# Editing a nanobody against an archaeal DUF4258 protein

A protein surface that mixes charged and greasy side chains along a β-strand poses a chemical problem: a binder must satisfy backbone hydrogen bonds while fitting against very different neighbors. The target, a DUF4258 domain-containing protein from the TACK group of archaea, presented such a surface, with Glu37, Lys38 and Arg43 sharing a strand with Ile39, Val40 and Tyr41.

Target (possibly one domain of the protein): MGIKEIDFTAHAKEKLKRLMGLGVTKEKVLEIIRNPEKIVYGRYGRRIAQGLLTGELVLRIVYEENEKILVITVYPCRRERYK

Starting nanobody (VHH): QVQLVESGGGLVQAGGSLRLSCAASGRTISDFAMGWFRQAQGKEREFVATIIDSNGRTYYTNSVKGRFTISRDDATNTVYLQMNSLKPEDTAIYYCAAAGEIPRRKIREPSAYNYWGQGTQVTVSS

Backbone model:
Amino acid sequence: MGIKEIDFTAHAKEKLKRLMGLGVTKEKVLEIIRNPEKIVYGRYGRRIAQGLLTGELVLRIVYEENEKILVITVYPCRRERYK
Amino acid sequence: QVQLVESGGGLVQAGGSLRLSCAASGRTISDFAMGWFRQAQGKEREFVATIIDSNGRTYYTNSVKGRFTISRDDATNTVYLQMNSLKPEDTAIYYCAAAGEIPRRKIREPSAYNYWGQGTQVTVSS
Repeated sequence: MGIKEIDFTAHAKEKLKRLMGLGVTKEKVLEIIRNPEKIVYGRYGRRIAQGLLTGELVLRIVYEENEKILVITVYPCRRERYK
Repeated sequence: QVQLVESGGGLVQAGGSLRLSCAASGRTISDFAMGWFRQAQGKEREFVATIIDSNGRTYYTNSVKGRFTISRDDATNTVYLQMNSLKPEDTAIYYCAAAGEIPRRKIREPSAYNYWGQGTQVTVSS
């Protein structure tokens, strides 16, 4: 796999601080981006990578993929009941 | 809506090479996971390769690893399948496919792909 530089917006950094107690760290974000359980494609290079966070929670990572990866925001949500 | 048109198929001797192209229109290929499937006569459509991002994250069926390479060119809105060291068992109709959402465990499943081309025939002779 290629190694692109990964950066975070100010908003994403603030979300990481708020969500630290749920195990949402830069390391977890990188882990999920590198091997997501699911990718949802948006337009203009936007992506959502989804991976397991803990228990019934997944972490969704909204990022832009161009020359580098820019993480826009992260949020936990309940795992989908249907595939 | 995205429309996909394959080209580059043909007759080739075993050991030879072909490059398949999948030209997309209506939407950019960067909006999708892009893949190649193939169907030999009398068999079910089977997974060949998928490229899921511009960083070159790719997946291949075992029988083509080291011989086939999927790639994409966003400037021409085209996906390629470079096929080297071709074998008679590679003979099939090759289809380009696109998915707007792709669970990792379903990358190899035709049902995960929403848009399909008409196919291009590849025939590898002994």

All structures and outcomes described here were computed from models of the interface, and none was measured. Numbering runs sequentially along each chain rather than following an antibody scheme.

Initially, the binder's CDR3 loop lay along that strand, CDR1 sat near target Tyr41, Arg43 and Arg47, and CDR2 reached target Lys4 and Glu65. Every edit was made in the binder, and each design was compared with the template, meaning the best design up to that point.

## 1. Asp53Ser and Arg104Asn

Asp53Ser in CDR2 with Arg104Asn in CDR3 ranked far lower than the starting template. Asp53 had sat near the like-charged target Glu65, while Arg104 had hydrogen-bonded to target Asn35 and both packed against and paired backbones with Glu37. The variant could not be placed reliably. Any relief of repulsion may have been outweighed by putting a short, polar residue at 104.

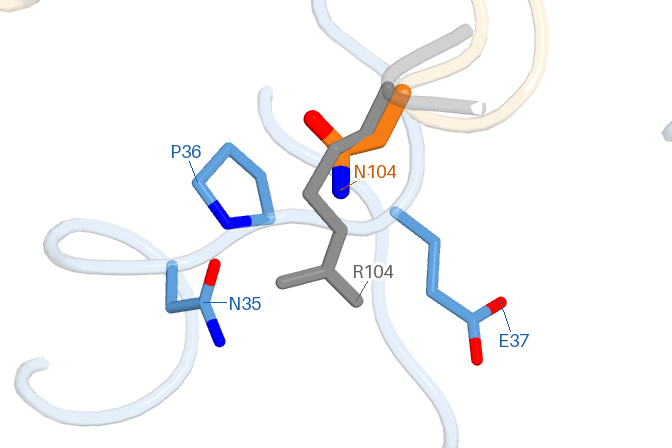
Arg104Asn beside target Asn35, Pro36 and Glu37, with the old side chain in gray, the new one in orange and target residues in blue. Throughout, dashed lines are the polar contacts of just the one model drawn; some don't hold up in repeat predictions, and the text doesn't count them.

## 2. Ile102Trp and Arg104Asn

With Ile102Trp and Arg104Asn, both in CDR3, predicted binding was greatly reduced. The original residues had paired backbones with target Ile39 and Glu37, respectively, and no dependable arrangement emerged after the edits. A bulky indole might have crowded the strand pairing, although the recurring Asn104 was equally suspect.

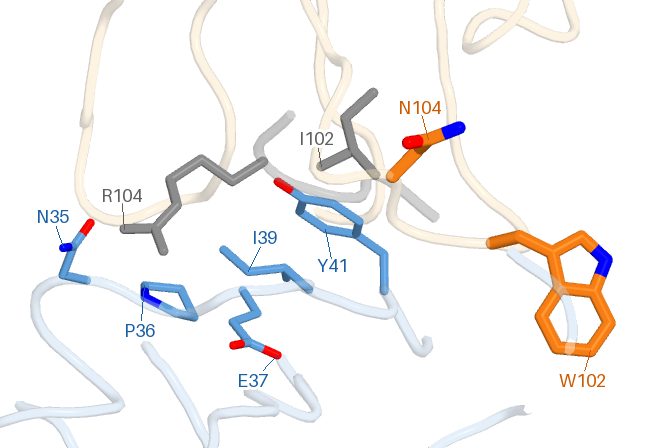
Ile102Trp and Arg104Asn, laid onto the earlier design's pose, near target Asn35, Glu37, Ile39 and Tyr41.

## 3. Arg27Gln and Phe32Met

The CDR1 edits Arg27Gln and Phe32Met made the nanobody much less likely to bind, by the model. Arg27 had been close to the similarly positive target Arg43, and Phe32 had only grazed target Tyr41. These contacts did not explain why the binding geometry became uncertain; the phenylalanine may have supported the loop's own shape.

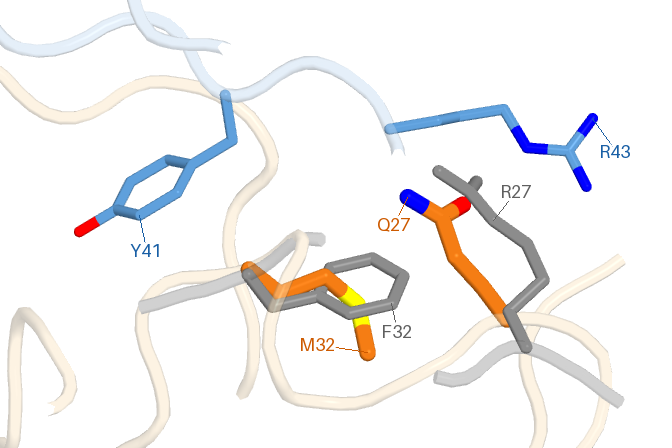
Arg27Gln and Phe32Met near target Tyr41 and Arg43.

## 4. Arg27Gly and Asp31Asn

Combining Arg27Gly with Asp31Asn in CDR1 gave a lower rank. Asp31 had rested against target Arg43, where a negative charge is chemically well matched. The new position of the binder was unresolved, but neutralizing that charge or loosening the loop with glycine could each have contributed.

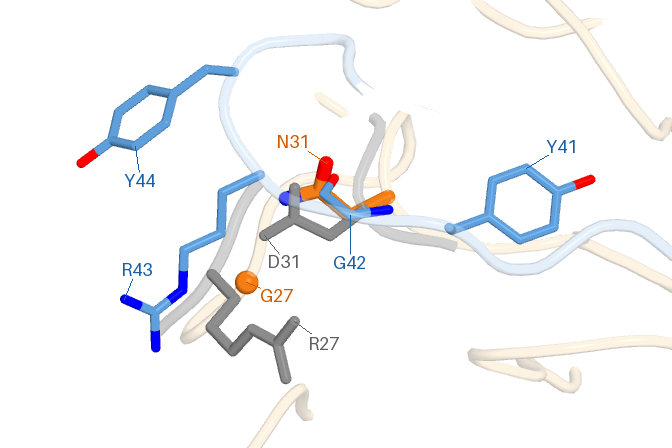
Asp31Asn and Arg27Gly near target Tyr41, Gly42, Arg43 and Tyr44.

## 5. Ala33Phe and Gly100Leu

A design carrying Ala33Phe in CDR1 and Gly100Leu in CDR3 was predicted to bind far more weakly. Both original residues had met target Tyr41, the alanine through packing and the glycine through backbone hydrogen bonding. The model found no convincing fit, suggesting that the space around this tyrosine could not take both enlargements.

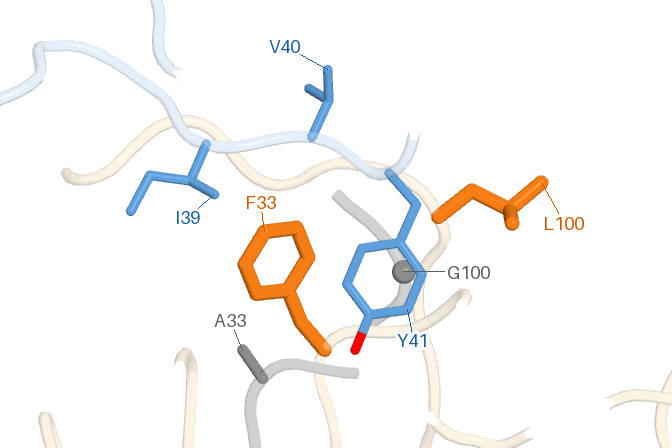
Gly100Leu and Ala33Phe beside target Ile39, Val40 and Tyr41.

## 6. Arg27Glu and Thr58Ile

Arg27Glu in CDR1, paired with Thr58Ile in CDR2, reduced predicted binding. Reversing the charge could in principle have attracted target Arg43, but no trustworthy complex showed such a pairing. Thr58 had made no consistent target contact, so the loss went unexplained.

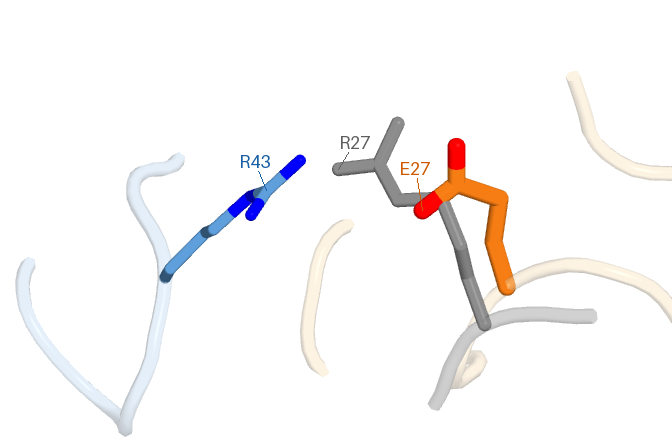
Arg27Glu near target Arg43.

## 7. Ser30Arg and Ala33Leu

The rank fell sharply with Ser30Arg and Ala33Leu in CDR1. The backbone of Ser30 had hydrogen-bonded to target Arg47, and Ala33 had lain against target Tyr41. The variant's placement was uncertain. Positive charge beside Arg47 and added bulk beside Tyr41 were both plausible liabilities.

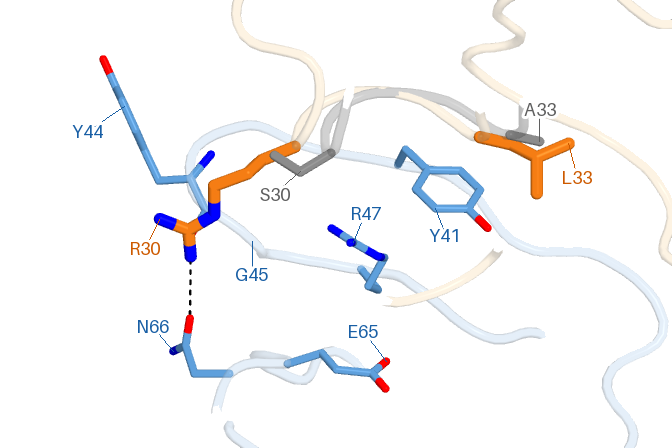
Ser30Arg and Ala33Leu near target Tyr41, Tyr44, Arg47 and Glu65.

## 8. Gly100Ser and Lys106Leu

After Gly100Ser and Lys106Leu in CDR3, predicted binding was essentially unchanged. Ser100 kept the glycine's backbone pairing with target Tyr41, and neither residue at 106 engaged the target consistently. A small side chain therefore seemed tolerable at 100. The starting design remained the template.

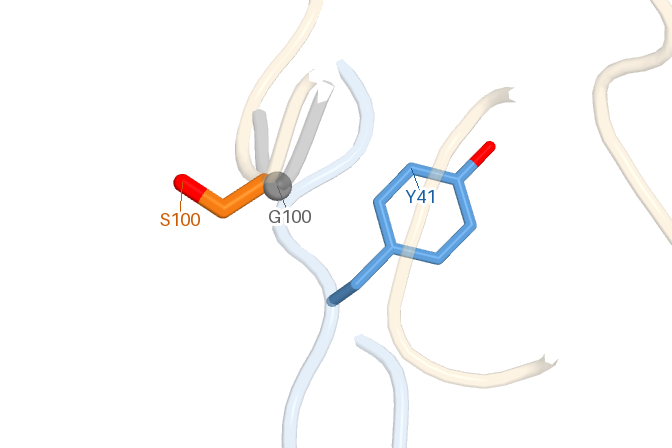
Gly100Ser beside target Tyr41.

## 9. Arg27Lys and Ala33Tyr

Arg27Lys with Ala33Tyr, both in CDR1, ranked much lower. Lysine preserved the positive charge that had been near target Arg43, whereas tyrosine put a ring where only a methyl group had met target Tyr41. As with phenylalanine and leucine at 33, no reliable complex resulted. Crowding was the likely common cause, though each had come with another edit.

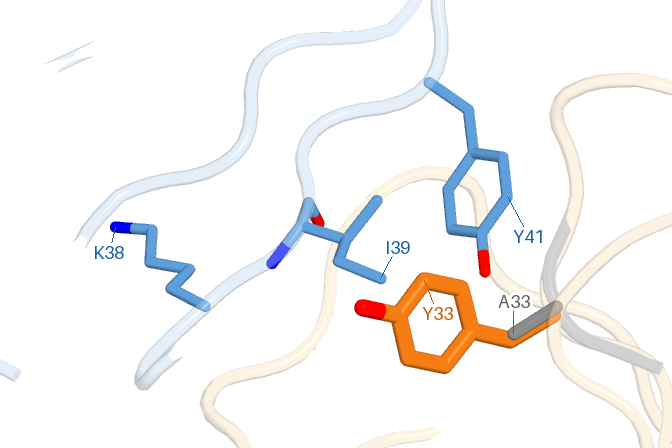
Ala33Tyr, laid onto the earlier design's pose, near target Lys38, Ile39 and Tyr41.

## 10. Glu101Ile and Ile102Val

The nanobody with Glu101Ile and Ile102Val in CDR3 was less likely to bind, by the model. Glu101 had packed against target Lys38 and Val40 and formed a salt bridge with the lysine, while Ile102 had paired backbones with target Ile39. With the new geometry in doubt, the cost of removing the charge could not be separated from that of trimming residue 102.

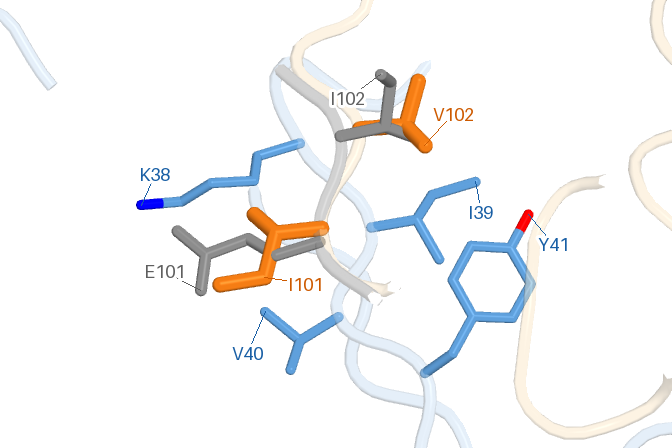
Glu101Ile and Ile102Val along target Lys38, Ile39, Val40 and Tyr41.

## 11. Ser54Arg and Glu101Phe

Predicted binding dropped steeply for Ser54Arg in CDR2 with Glu101Phe in CDR3. Ser54 had hydrogen-bonded to target Lys4 and Glu65, and the variant had no well-defined position. Arginine may have been too long for the serine's niche, or repelled by Lys4, and a rigid ring may have fitted poorly over target Lys38 and Val40.

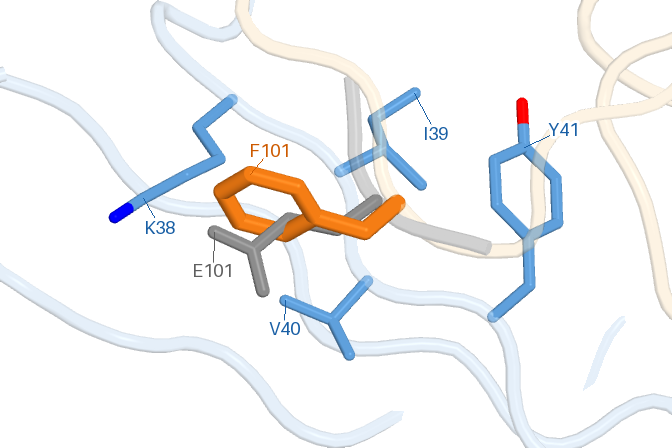
Glu101Phe beside target Lys38, Ile39, Val40 and Tyr41.

## 12. Glu101Ile and Arg104Ile

With Glu101Ile and Arg104Ile in CDR3, the design was predicted to bind more tightly, and it became the template. Ile101 gave up the salt bridge but still packed on target Lys38 and Val40. Ile104 lost the hydrogen bonds to target Asn35, retained packing and backbone pairing with Glu37, and added packing against Pro36.

Those polar side-chain contacts were thus dispensable in this combination. Isoleucine favors strand conformations and can cover the hydrocarbon stems of charged residues, which may explain why it suited 104 better than asparagine appeared to.

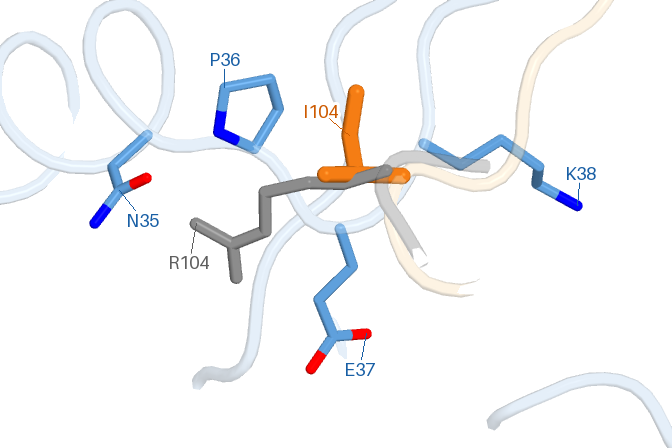
Arg104Ile beside target Asn35, Pro36, Glu37 and Lys38.

## 13. Pro103Ile

Pro103Ile alone, in CDR3, improved predicted binding and was carried into the template. The proline had only brushed target Glu37 and Lys38, whereas isoleucine packed against Lys38. The gain probably came from covering the lysine's aliphatic stem, perhaps helped by a backbone better suited to an extended strand.

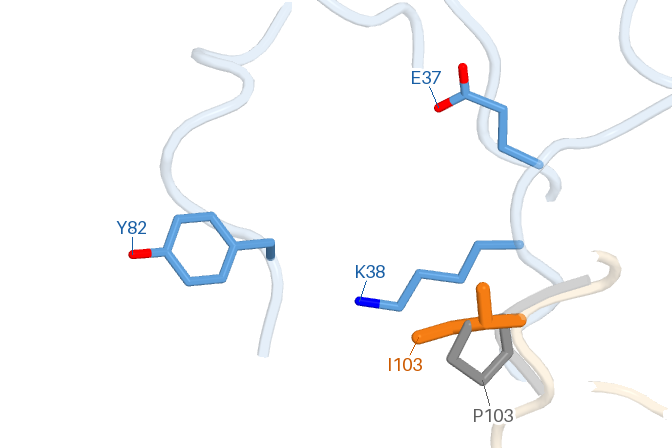
Pro103Ile near target Glu37, Lys38 and Tyr82.

## 14. Gly100Val and Ile101His

The CDR3 pair Gly100Val and Ile101His ranked lower than the updated template. Val100 still paired backbones with target Tyr41, and His101 still lay against target Lys38 and Val40, so the contacts offered no clear reason. Valine may have been cramped where serine had fitted, or the polar imidazole may have matched this patch less well than isoleucine.

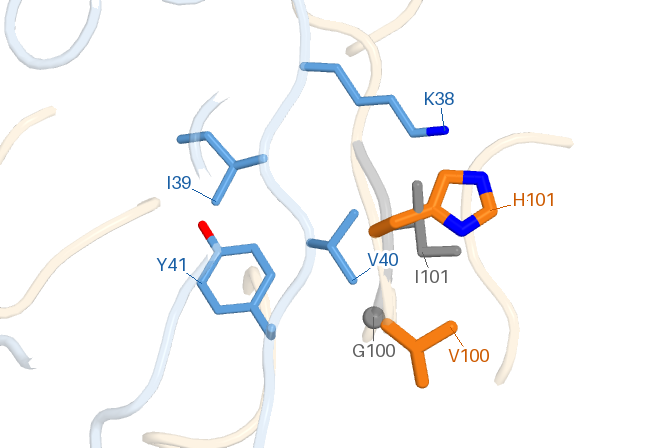
Ile101His and Gly100Val along target Lys38, Ile39, Val40 and Tyr41.

## 15. Ser30Ala and Asp31Tyr

Ser30Ala and Asp31Tyr in CDR1 greatly reduced predicted binding. In this template, Asp31 had only skimmed target residues Tyr41 through Tyr44, and Tyr31 now packed against Gly42 and Arg43. However, residue 30 lost its backbone hydrogen bond to target Arg47, and binder Ser54 lost its bond to target Lys4. The new packing may have come at the price of displacing the loop.

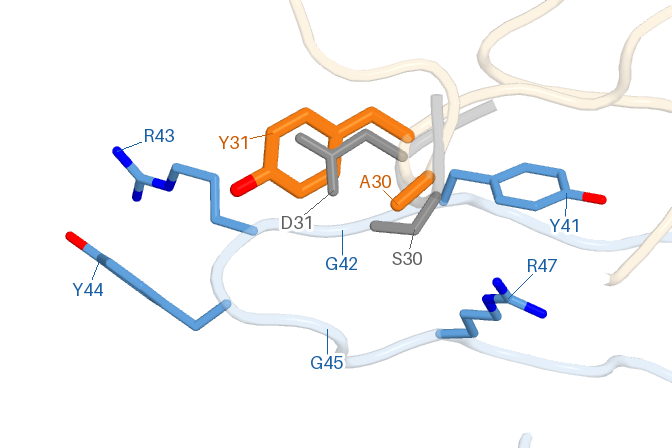
Asp31Tyr and Ser30Ala near target Tyr41, Gly42, Arg43 and Arg47.

## 16. Ile102Val and Ile104Phe

Ile102Val with Ile104Phe in CDR3 was predicted to bind more weakly. Backbone pairing with target Ile39 and Glu37 survived, and Phe104 extended its packing beyond Pro36 and Glu37 to Lys38 and Ile39. Elsewhere, binder Arg27 came against target Arg43, and binder Ser54 lost its bond to target Lys4. Broader contact thus brought no net benefit. Both designs containing Val102 had ranked lower, hinting that isoleucine's extra carbon mattered.

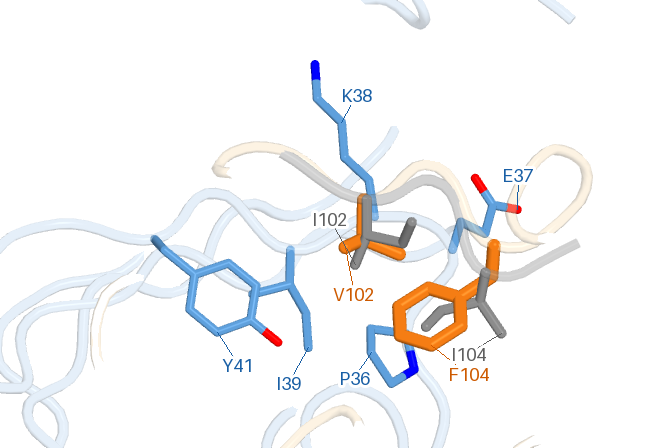
Ile104Phe and Ile102Val along target Pro36, Glu37, Lys38, Ile39 and Tyr41.

## 17. Asp31Pro

The single CDR1 edit Asp31Pro left the nanobody far less likely to bind, by the model. Proline kept only a glancing contact with target Tyr41. Binder Ser30 exchanged its hydrogen bond to target Arg47 for one to the Gly42 backbone, and binder Ile52 gained packing on target Ile39. In CDR2, Ser54 and Asn55 lost their bonds to target Lys4 and Glu65, respectively. Such widespread changes suggested that Asp31, despite its light contacts, helped position the loop.

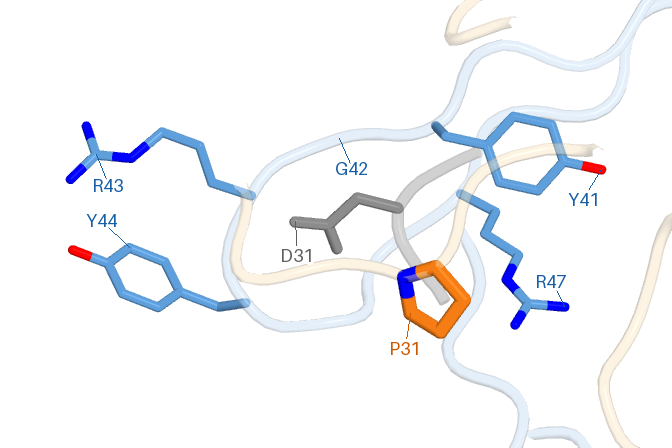
Asp31Pro near target Tyr41, Gly42, Arg43, Tyr44 and Arg47.

## 18. Asn55Phe and Asn114Asp

Asn55Phe in CDR2 with Asn114Asp in CDR3 ranked higher, and both edits were kept. Asn55 had touched target Lys4 and hydrogen-bonded to Glu65; Phe55 instead packed against Glu65, Glu67, Lys68 and Ile69. Binder Ser54 lost its bond to Lys4 but gained a backbone hydrogen bond to Glu65. Residue 114 made no consistent target contact in either form. The ring's coverage of isoleucine and neighboring side-chain stems was the likelier source of the gain, although it was not tested alone.

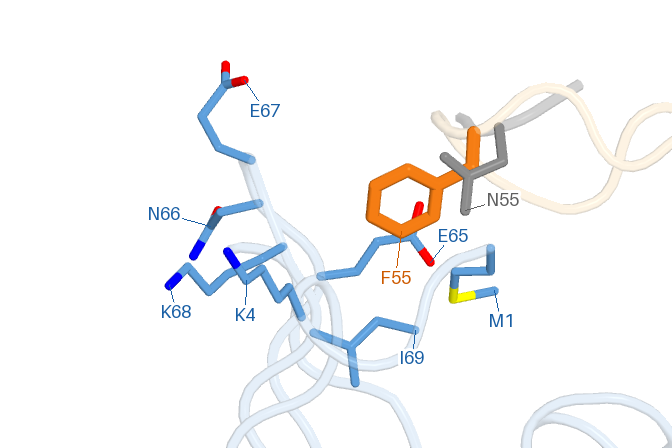
Asn55Phe near target Lys4, Glu65, Glu67, Lys68 and Ile69.

## The best design

Design 18 was the best overall, ranking far higher than the start, with a confidently predicted interface. It carried Asn55Phe, Glu101Ile, Pro103Ile, Arg104Ile and Asn114Asp.

Its sequence: QVQLVESGGGLVQAGGSLRLSCAASGRTISDFAMGWFRQAQGKEREFVATIIDSFGRTYYTNSVKGRFTISRDDATNTVYLQMNSLKPEDTAIYYCAAAGIIIIRKIREPSAYDYWGQGTQVTVSS

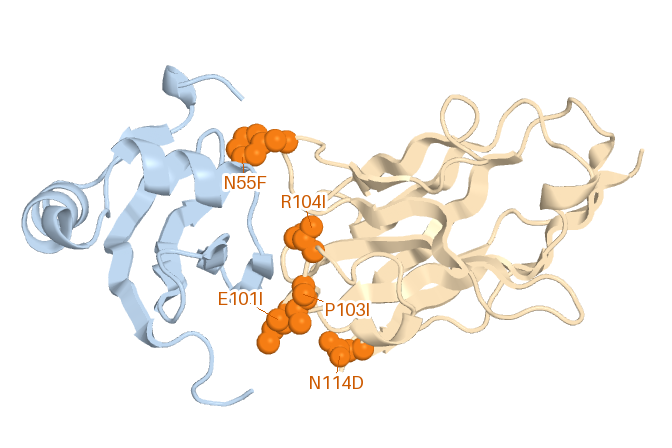
The whole final complex, with the target in pale blue, the binder in pale orange and the side chains that differ from the start as orange spheres.

## What this target wants from a binder

The predictions favored a CDR3 that paired as a strand, with binder positions 100, 102 and 104 bonding to the backbones of target Tyr41, Ile39 and Glu37. Glycine or serine suited position 100. Isoleucines at 101 through 104 covered target Pro36, Glu37, Lys38, Val40 and Tyr41, with no need for a salt bridge to Lys38.

In CDR2, the favored arrangement set Phe55 against target Glu65, Glu67, Lys68 and Ile69, with Ser54 hydrogen-bonded to Glu65. The unedited Ile52 bonded through its backbone to target Tyr41, and Arg57 bonded to the backbones of target Ile33 and Arg34. CDR1 fared best as it began, with Ser30 at target Arg47, Asp31 near Arg43 and a small Ala33 against Tyr41.

The predictions argued most directly against proline at 31 or 103. Paired edits also warned against bulk at 33 or 100, arginine at 30 or 54, aromatic rings at 31 or 101, valine or tryptophan at 102, and asparagine or phenylalanine at 104. Removing like charges near the target, at 27 or 53, brought no predicted gain in any combination tried.